Client: How does a small helical binder cover a surface where aromatic and aliphatic side chains are mixed with charges of both signs? My target is the putative endonuclease SegE-like GIY-YIG domain-containing protein.

Target sequence: MEVPEKEDFYGFVYLITNCANGKKYVGKKFFWSMKTRQVKGKKKRFLAESDWQDYWGSNAQLKEDVETAGKANFQREILHLCKTKSECSYFEAKEQIDREVLLSDDYYNSWISLKVTKKHLAKYAKRRQLTETQNGV

Starting minibinder: HIIEEIRQTLEQLAIVRRRIKFARFNIEAMRNGGDFDNEENRALFRALFGSEDVIEEEEAELEEFQEIERELEEELRELLRELAQ

Folding the sequences together gives this model.
Amino acid sequence: MEVPEKEDFYGFVYLITNCANGKKYVGKKFFWSMKTRQVKGKKKRFLAESDWQDYWGSNAQLKEDVETAGKANFQREILHLCKTKSECSYFEAKEQIDREVLLSDDYYNSWISLKVTKKHLAKYAKRRQLTETQNGV
Amino acid sequence: HIIEEIRQTLEQLAIVRRRIKFARFNIEAMRNGGDFDNEENRALFRALFGSEDVIEEEEAELEEFQEIERELEEELRELLRELAQ
Repeated sequence: MEVPEKEDFYGFVYLITNCANGKKYVGKKFFWSMKTRQVKGKKKRFLAESDWQDYWGSNAQLKEDVETAGKANFQREILHLCKTKSECSYFEAKEQIDREVLLSDDYYNSWISLKVTKKHLAKYAKRRQLTETQNGV
Repeated sequence: HIIEEIRQTLEQLAIVRRRIKFARFNIEAMRNGGDFDNEENRALFRALFGSEDVIEEEEAELEEFQEIERELEEELRELLRELAQ
């Protein structure tokens, strides 16, 4: 998998497919991570390219299947290149919800990490209700 | 070698400063709803990522990048002093 100009993006949302059985995984990955090194007995922080080229997700069953069958039996593709951290998180959650990954045996995903409160959606819900009333057919 | 260390430090500064720039764009989007193609998507993005808790987490990450930037700037100053010797 190649990502030209990765320095222009925060990360990406990806889809992994087990080519043997069609089972899938939706995740996200950031291109850079903070690392620590020892320099003259002191810890110094820096940004390093993450393990994104060899990252196959955090799901335990998926990791086991990749290790057992080998990476050649899996396909990984980018669904979204994201300039910001929030866009990565937004599109990851949207893909996971739209694909119903927690309700389908076709996906390795076992949880969706997103915090949503009703207070923050109240304006959105009211706006949708007004739009539906005005466009009532 | 010292010249290579300077080059690597400058590369790190460029990377960190780009991340600071994007973190600031992200905080602005969280507060004002981002650059989405319609109002409903903008409102949903803001509802999901515009809460004070989420913005505070992103501001903390921005501060971490700024701390790394300061550490790299100090390392660069140290390396330049060593080169001048």

Consultant: It has to bury nonpolar surface without stranding charges. All structures and outcomes here are computed, with no experimental confirmation. Each mutant is compared with the parent sequence, meaning the best design so far.

Client: What does F49L+D53E do?

Consultant: It is predicted to be deleterious. In the parent sequence, F49 on helix 2 rests against target S86, S89 and Y90, while D53 on helix 3 pairs with target K115. The mutant has no reliable placement, and either the lost ring or the longer acid could be responsible.

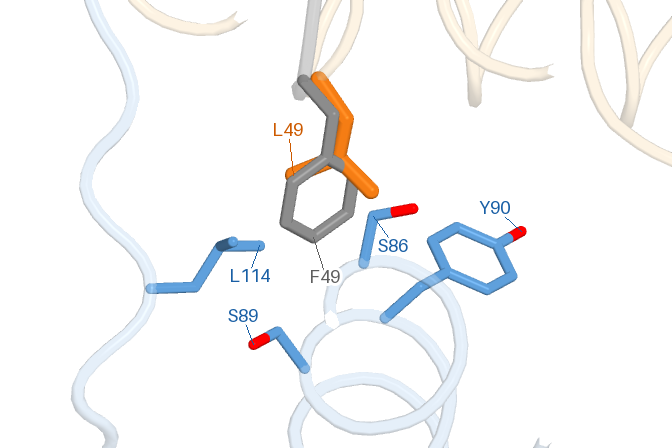
F49L beside target S86, S89, Y90 and L114, with the old side chain gray, the new one orange and target residues blue. In every panel, a dashed line is a polar contact in that particular model; the text goes by what most predictions agree on, which may be fewer bonds.

Client: And E58H+F65M, on helix 3?

Consultant: It ranks lower, with no dependable binding mode. Binder E58 originally grazes target K85, and F65 covers target M34 and L47. Removing the charge or the ring may hurt.

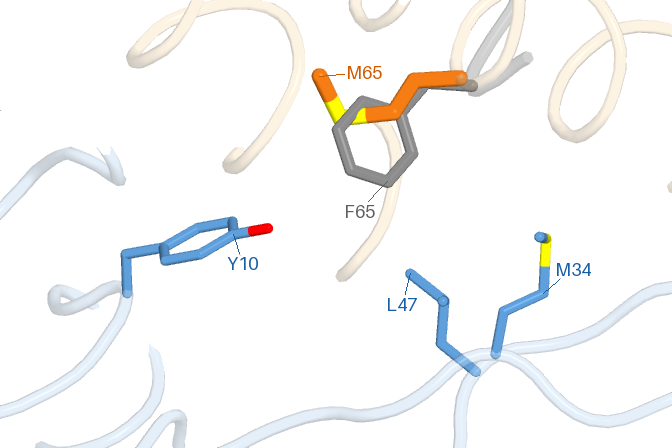
F65M with target Y10, M34 and L47.

Client: What about V16R, on helix 1?

Consultant: Predicted affinity is lower. Valine sits against target L47, a nonpolar spot that probably suits a long, charged arginine poorly, though the mutant's geometry is uncertain.

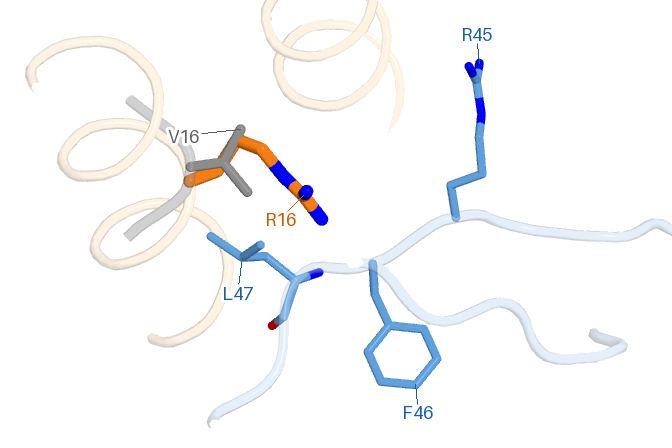
V16R near target R45, F46 and L47.

Client: How does R18H fare?

Consultant: It ranks lower and cannot be placed reliably. This helix 1 arginine hydrogen-bonds to the target E7 backbone and forms a salt bridge with target D8. Histidine, shorter and mostly uncharged, probably cannot replace it.

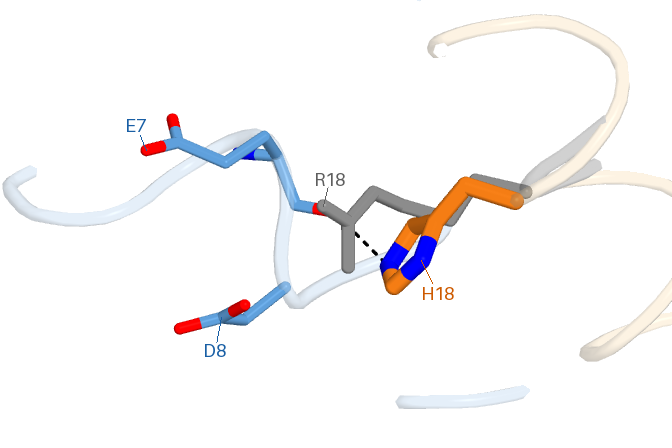
R18H beside target E7 and D8.

Client: What happens with E61W, on helix 3?

Consultant: It is predicted to be neutral and is not kept. Glutamate bonds to target Y10 and K85, whereas tryptophan only brushes that lysine. New hydrogen bonds from binder R19 to target Y10 and the W32 backbone may compensate.

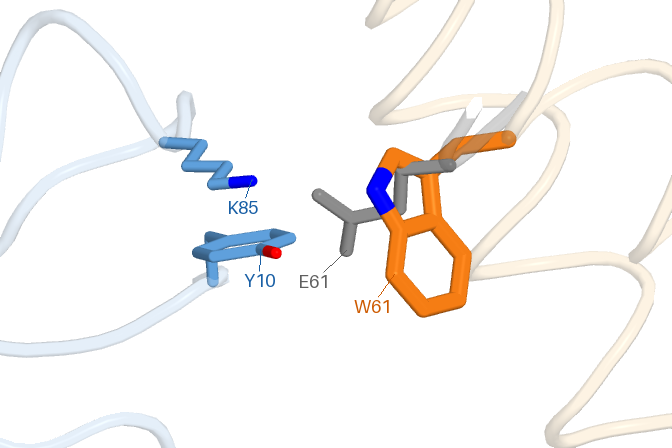
E61W with target Y10 and K85.

Client: And I15A+L72Y?

Consultant: Predicted affinity is higher, and this becomes the parent sequence. On helix 1, alanine retains target L47 but gives up W32. On helix 3, where leucine has no steady partner, tyrosine lies against target K44 and hydrogen-bonds to the R45 backbone. That added anchor is a plausible cause, but neither mutation is seen alone.

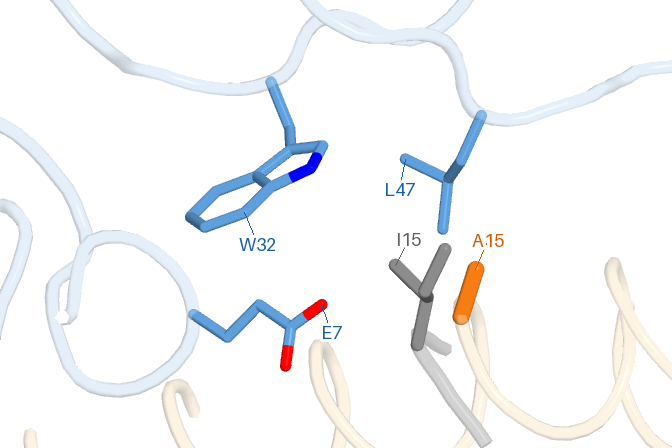
I15A near target E7, W32 and L47.

Client: What of N26L+F49H+E75W?

Consultant: The combination is predicted to be deleterious, leaving the complex poorly defined. It removes N26's hydrogen bonds to target T84 and S86, puts a more polar ring where F49 meets target Y90 and L114, and sacrifices E75's salt bridge with target K44. Any of these could matter.

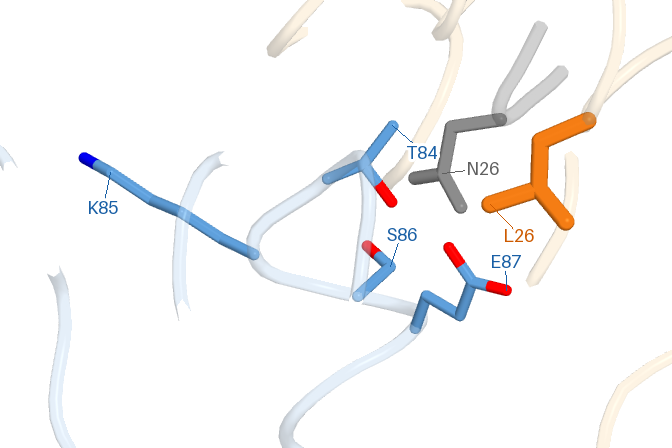
N26L with target T84, K85, S86 and E87.

Client: How about Q12M+R19V+V54Y?

Consultant: It ranks about level, so the parent sequence stays. M12 keeps target F46 but loses glutamine's bond to the L47 backbone. V19 trades target Y10 for L47 and removes a positive charge near target K85, while Y54 settles against target H120, which valine only skims. Gains and losses may cancel.

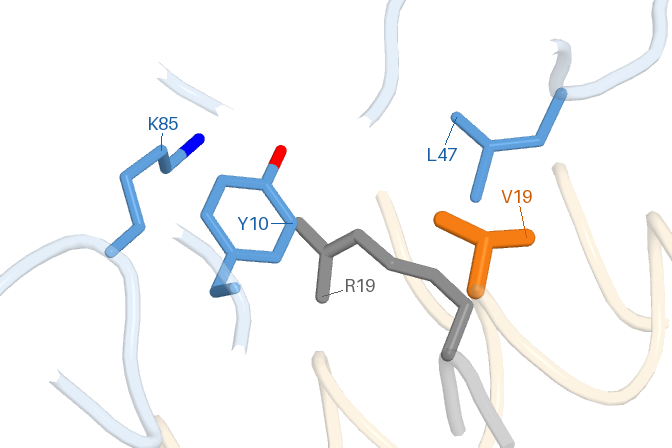
R19V near target Y10, L47 and K85.

Client: What does F36L+E64T give?

Consultant: It is predicted to be beneficial and is carried forward. Loop residue 36 contacts target Y90 and F91 either way, and T64 on helix 3 gives up a salt bridge with target R45. Those changes do not explain the gain, although elsewhere the binder's D35 backbone and F45 now engage target E87.

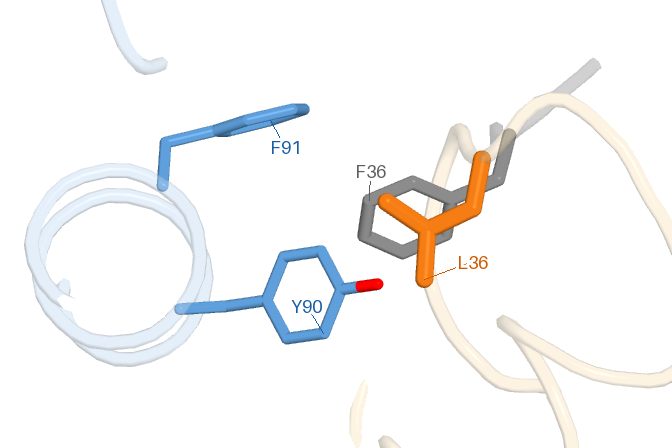
F36L beside target Y90 and F91.

Client: And R19E+L36Y+I68V?

Consultant: It ranks far lower, without a credible placement. It reverses a charge beside target Y10 and L47, adds a hydroxyl-bearing ring by target Y90 and F91, and shortens the helix 3 residue touching target R45. An acid may be costly on that largely nonpolar first patch, but the effects are entangled.

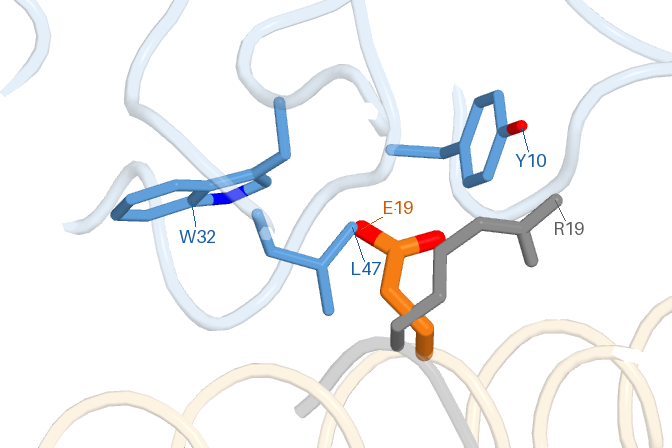
R19E with target Y10, W32 and L47.

Client: What about F22D+I68E?

Consultant: Predicted affinity is much lower, and no trustworthy complex emerges. F22 on helix 1 spans target D8, F9 and Y10, while I68 leans on target R45. Both become acids, probably losing packing, and D22 may also repel target D8.

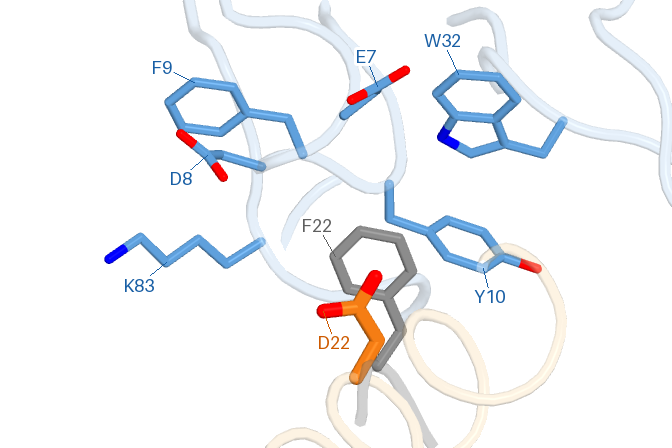
F22D laid onto the earlier design's pose, with target E7, D8, F9, Y10, W32 and K83.

Client: How does L36F+L44M compare?

Consultant: It is predicted to be neutral and is set aside. F36 meets the same target rings as leucine, Y90 and F91, suggesting either residue serves. M44 on helix 2 reaches target Y90 and Y124 where leucine only grazes target L121, but binder D35 loses its bond to target E87.

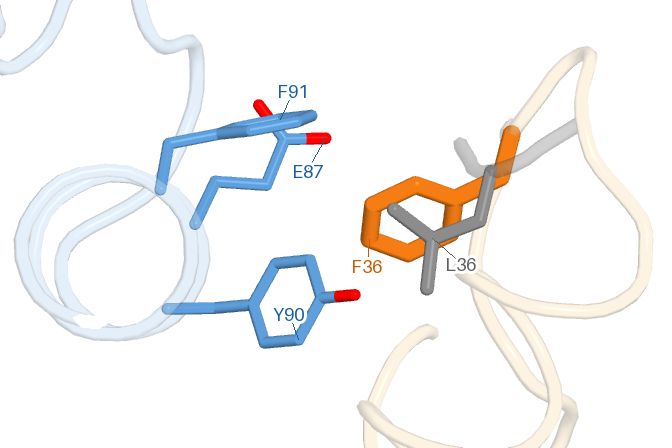
L36F near target E87, Y90 and F91.

Client: And N41T+F49L, both on helix 2?

Consultant: This mutant ranks lower. Residue 41 hardly meets target Y90 in either form. L49 keeps target Y90 but loses S86, S89 and L114, suggesting that leucine underfills the space the ring occupies.

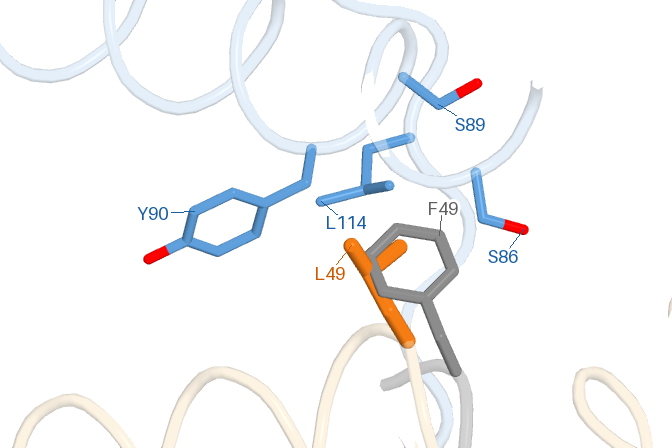
F49L with target S86, S89, Y90 and L114.

Client: What does N26E do, on helix 1?

Consultant: It raises predicted affinity and joins the parent sequence. Glutamate preserves asparagine's hydrogen bonds to target S86 and adds one to the target K85 backbone. These residues begin a helix, where free backbone NH groups typically welcome a negative charge, which may explain the gain.

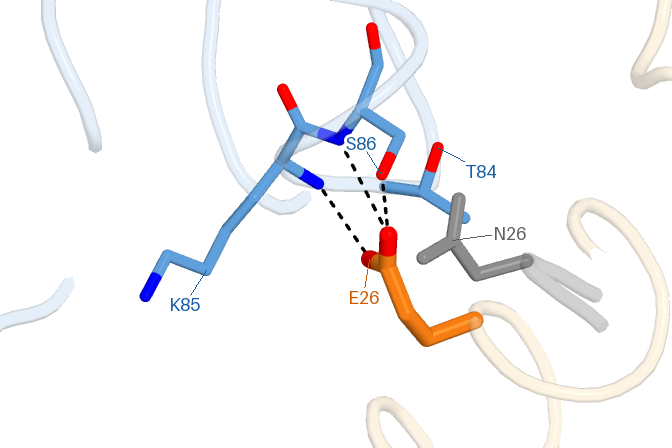
N26E beside target T84, K85 and S86.

Client: What about E11R+R19M+I68M?

Consultant: It ranks higher, and all three mutations are kept. Position 11 on helix 1 has no lasting contact either way. M19 fits against target Y10, W32 and L47, where arginine meets M34 and L47. I68 has by now no steady partner, whereas M68 reaches target M34, R45 and L47. Flexible, nonpolar methionines plausibly fill this surface better, though no mutation is isolated.

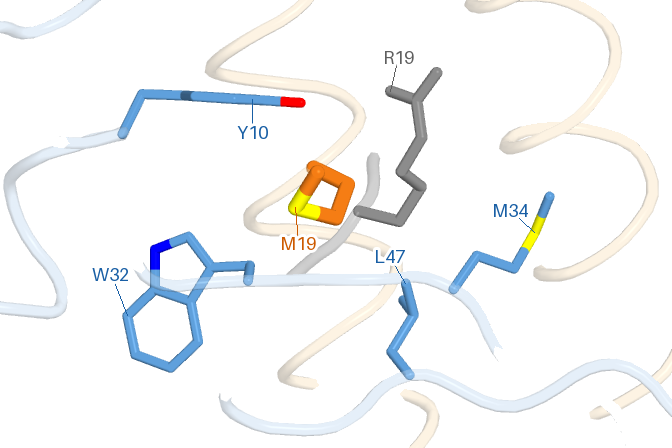
R19M with target Y10, W32, M34 and L47.

Client: And H1G+F65Y?

Consultant: Predicted affinity is essentially unchanged, so neither is adopted. The binder's first residue makes no stable contact in either form. F65 now only skims target M34 and L47, and tyrosine skims just L47.

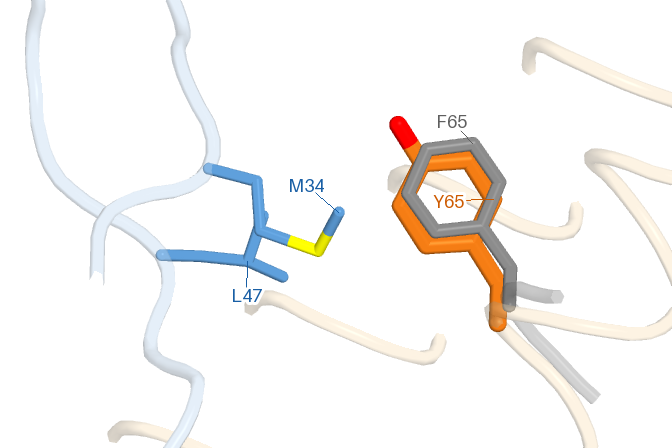
F65Y near target M34 and L47.

Client: How does Q8E fare, on helix 1?

Consultant: It is predicted to be neutral and is left out. Glutamine has no regular partner, and glutamate only brushes target R37, apparently too little to matter.

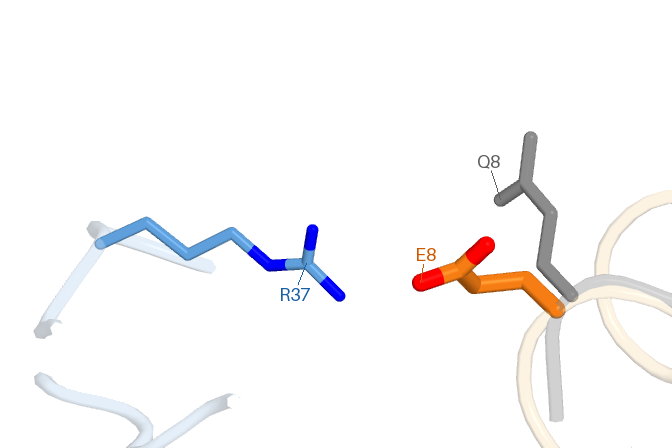
Q8E beside target R37.

Client: And E40D, on helix 2?

Consultant: It ranks about the same, and the parent sequence stands. Glutamate makes no consistent contact, while aspartate lightly touches target Y124 and R127. Binder D35 loses its bond to target E87 without evident cost.

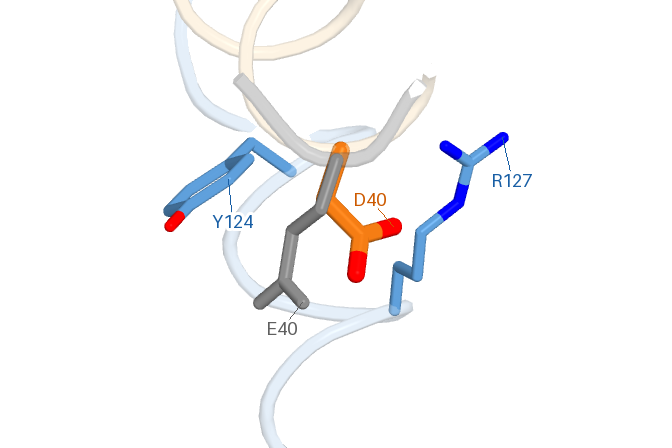
E40D near target Y124 and R127.

Client: Which design is best overall?

Consultant: The one carrying E11R+I15A+R19M+N26E+F36L+E64T+I68M+L72Y. It ranks far above the start, with a confidently predicted interface.

Its sequence: HIIEEIRQTLRQLAAVRRMIKFARFEIEAMRNGGDLDNEENRALFRALFGSEDVIEEEEAELETFQEMEREYEEELRELLRELAQ

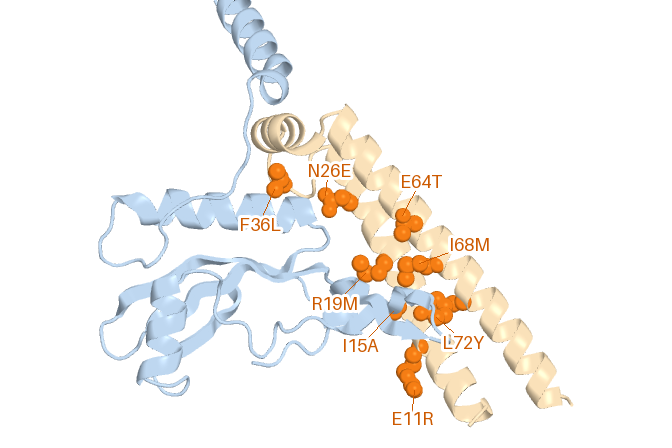
The whole final complex, with the target pale blue, the binder pale orange and side chains that differ from the start as orange spheres.

Client: So what does this target want from a binder?

Consultant: The predictions favor nonpolar cover on two patches. Binder A15, V16, M19, F22 and M68 cover the one formed by target Y10, W32, M34 and L47. Binder L36, F45, L48 and F49 cover the one around target Y90 and L114.

Among polar contacts, they favor glutamate at 26 for the target helix starting at K85, and arginine over histidine at 18, both supported by single mutations. The best design also sets Y72 against the target R45 backbone and helix 3 acids opposite target K44, R45 and K85, although the acids at 61 and 64 appear dispensable.

They disfavor arginine at 16. Less certainly, because the evidence comes from combined mutations, they also disfavor acids at 19, 22 or 68, leucine at 26, and leucine or histidine in place of F49.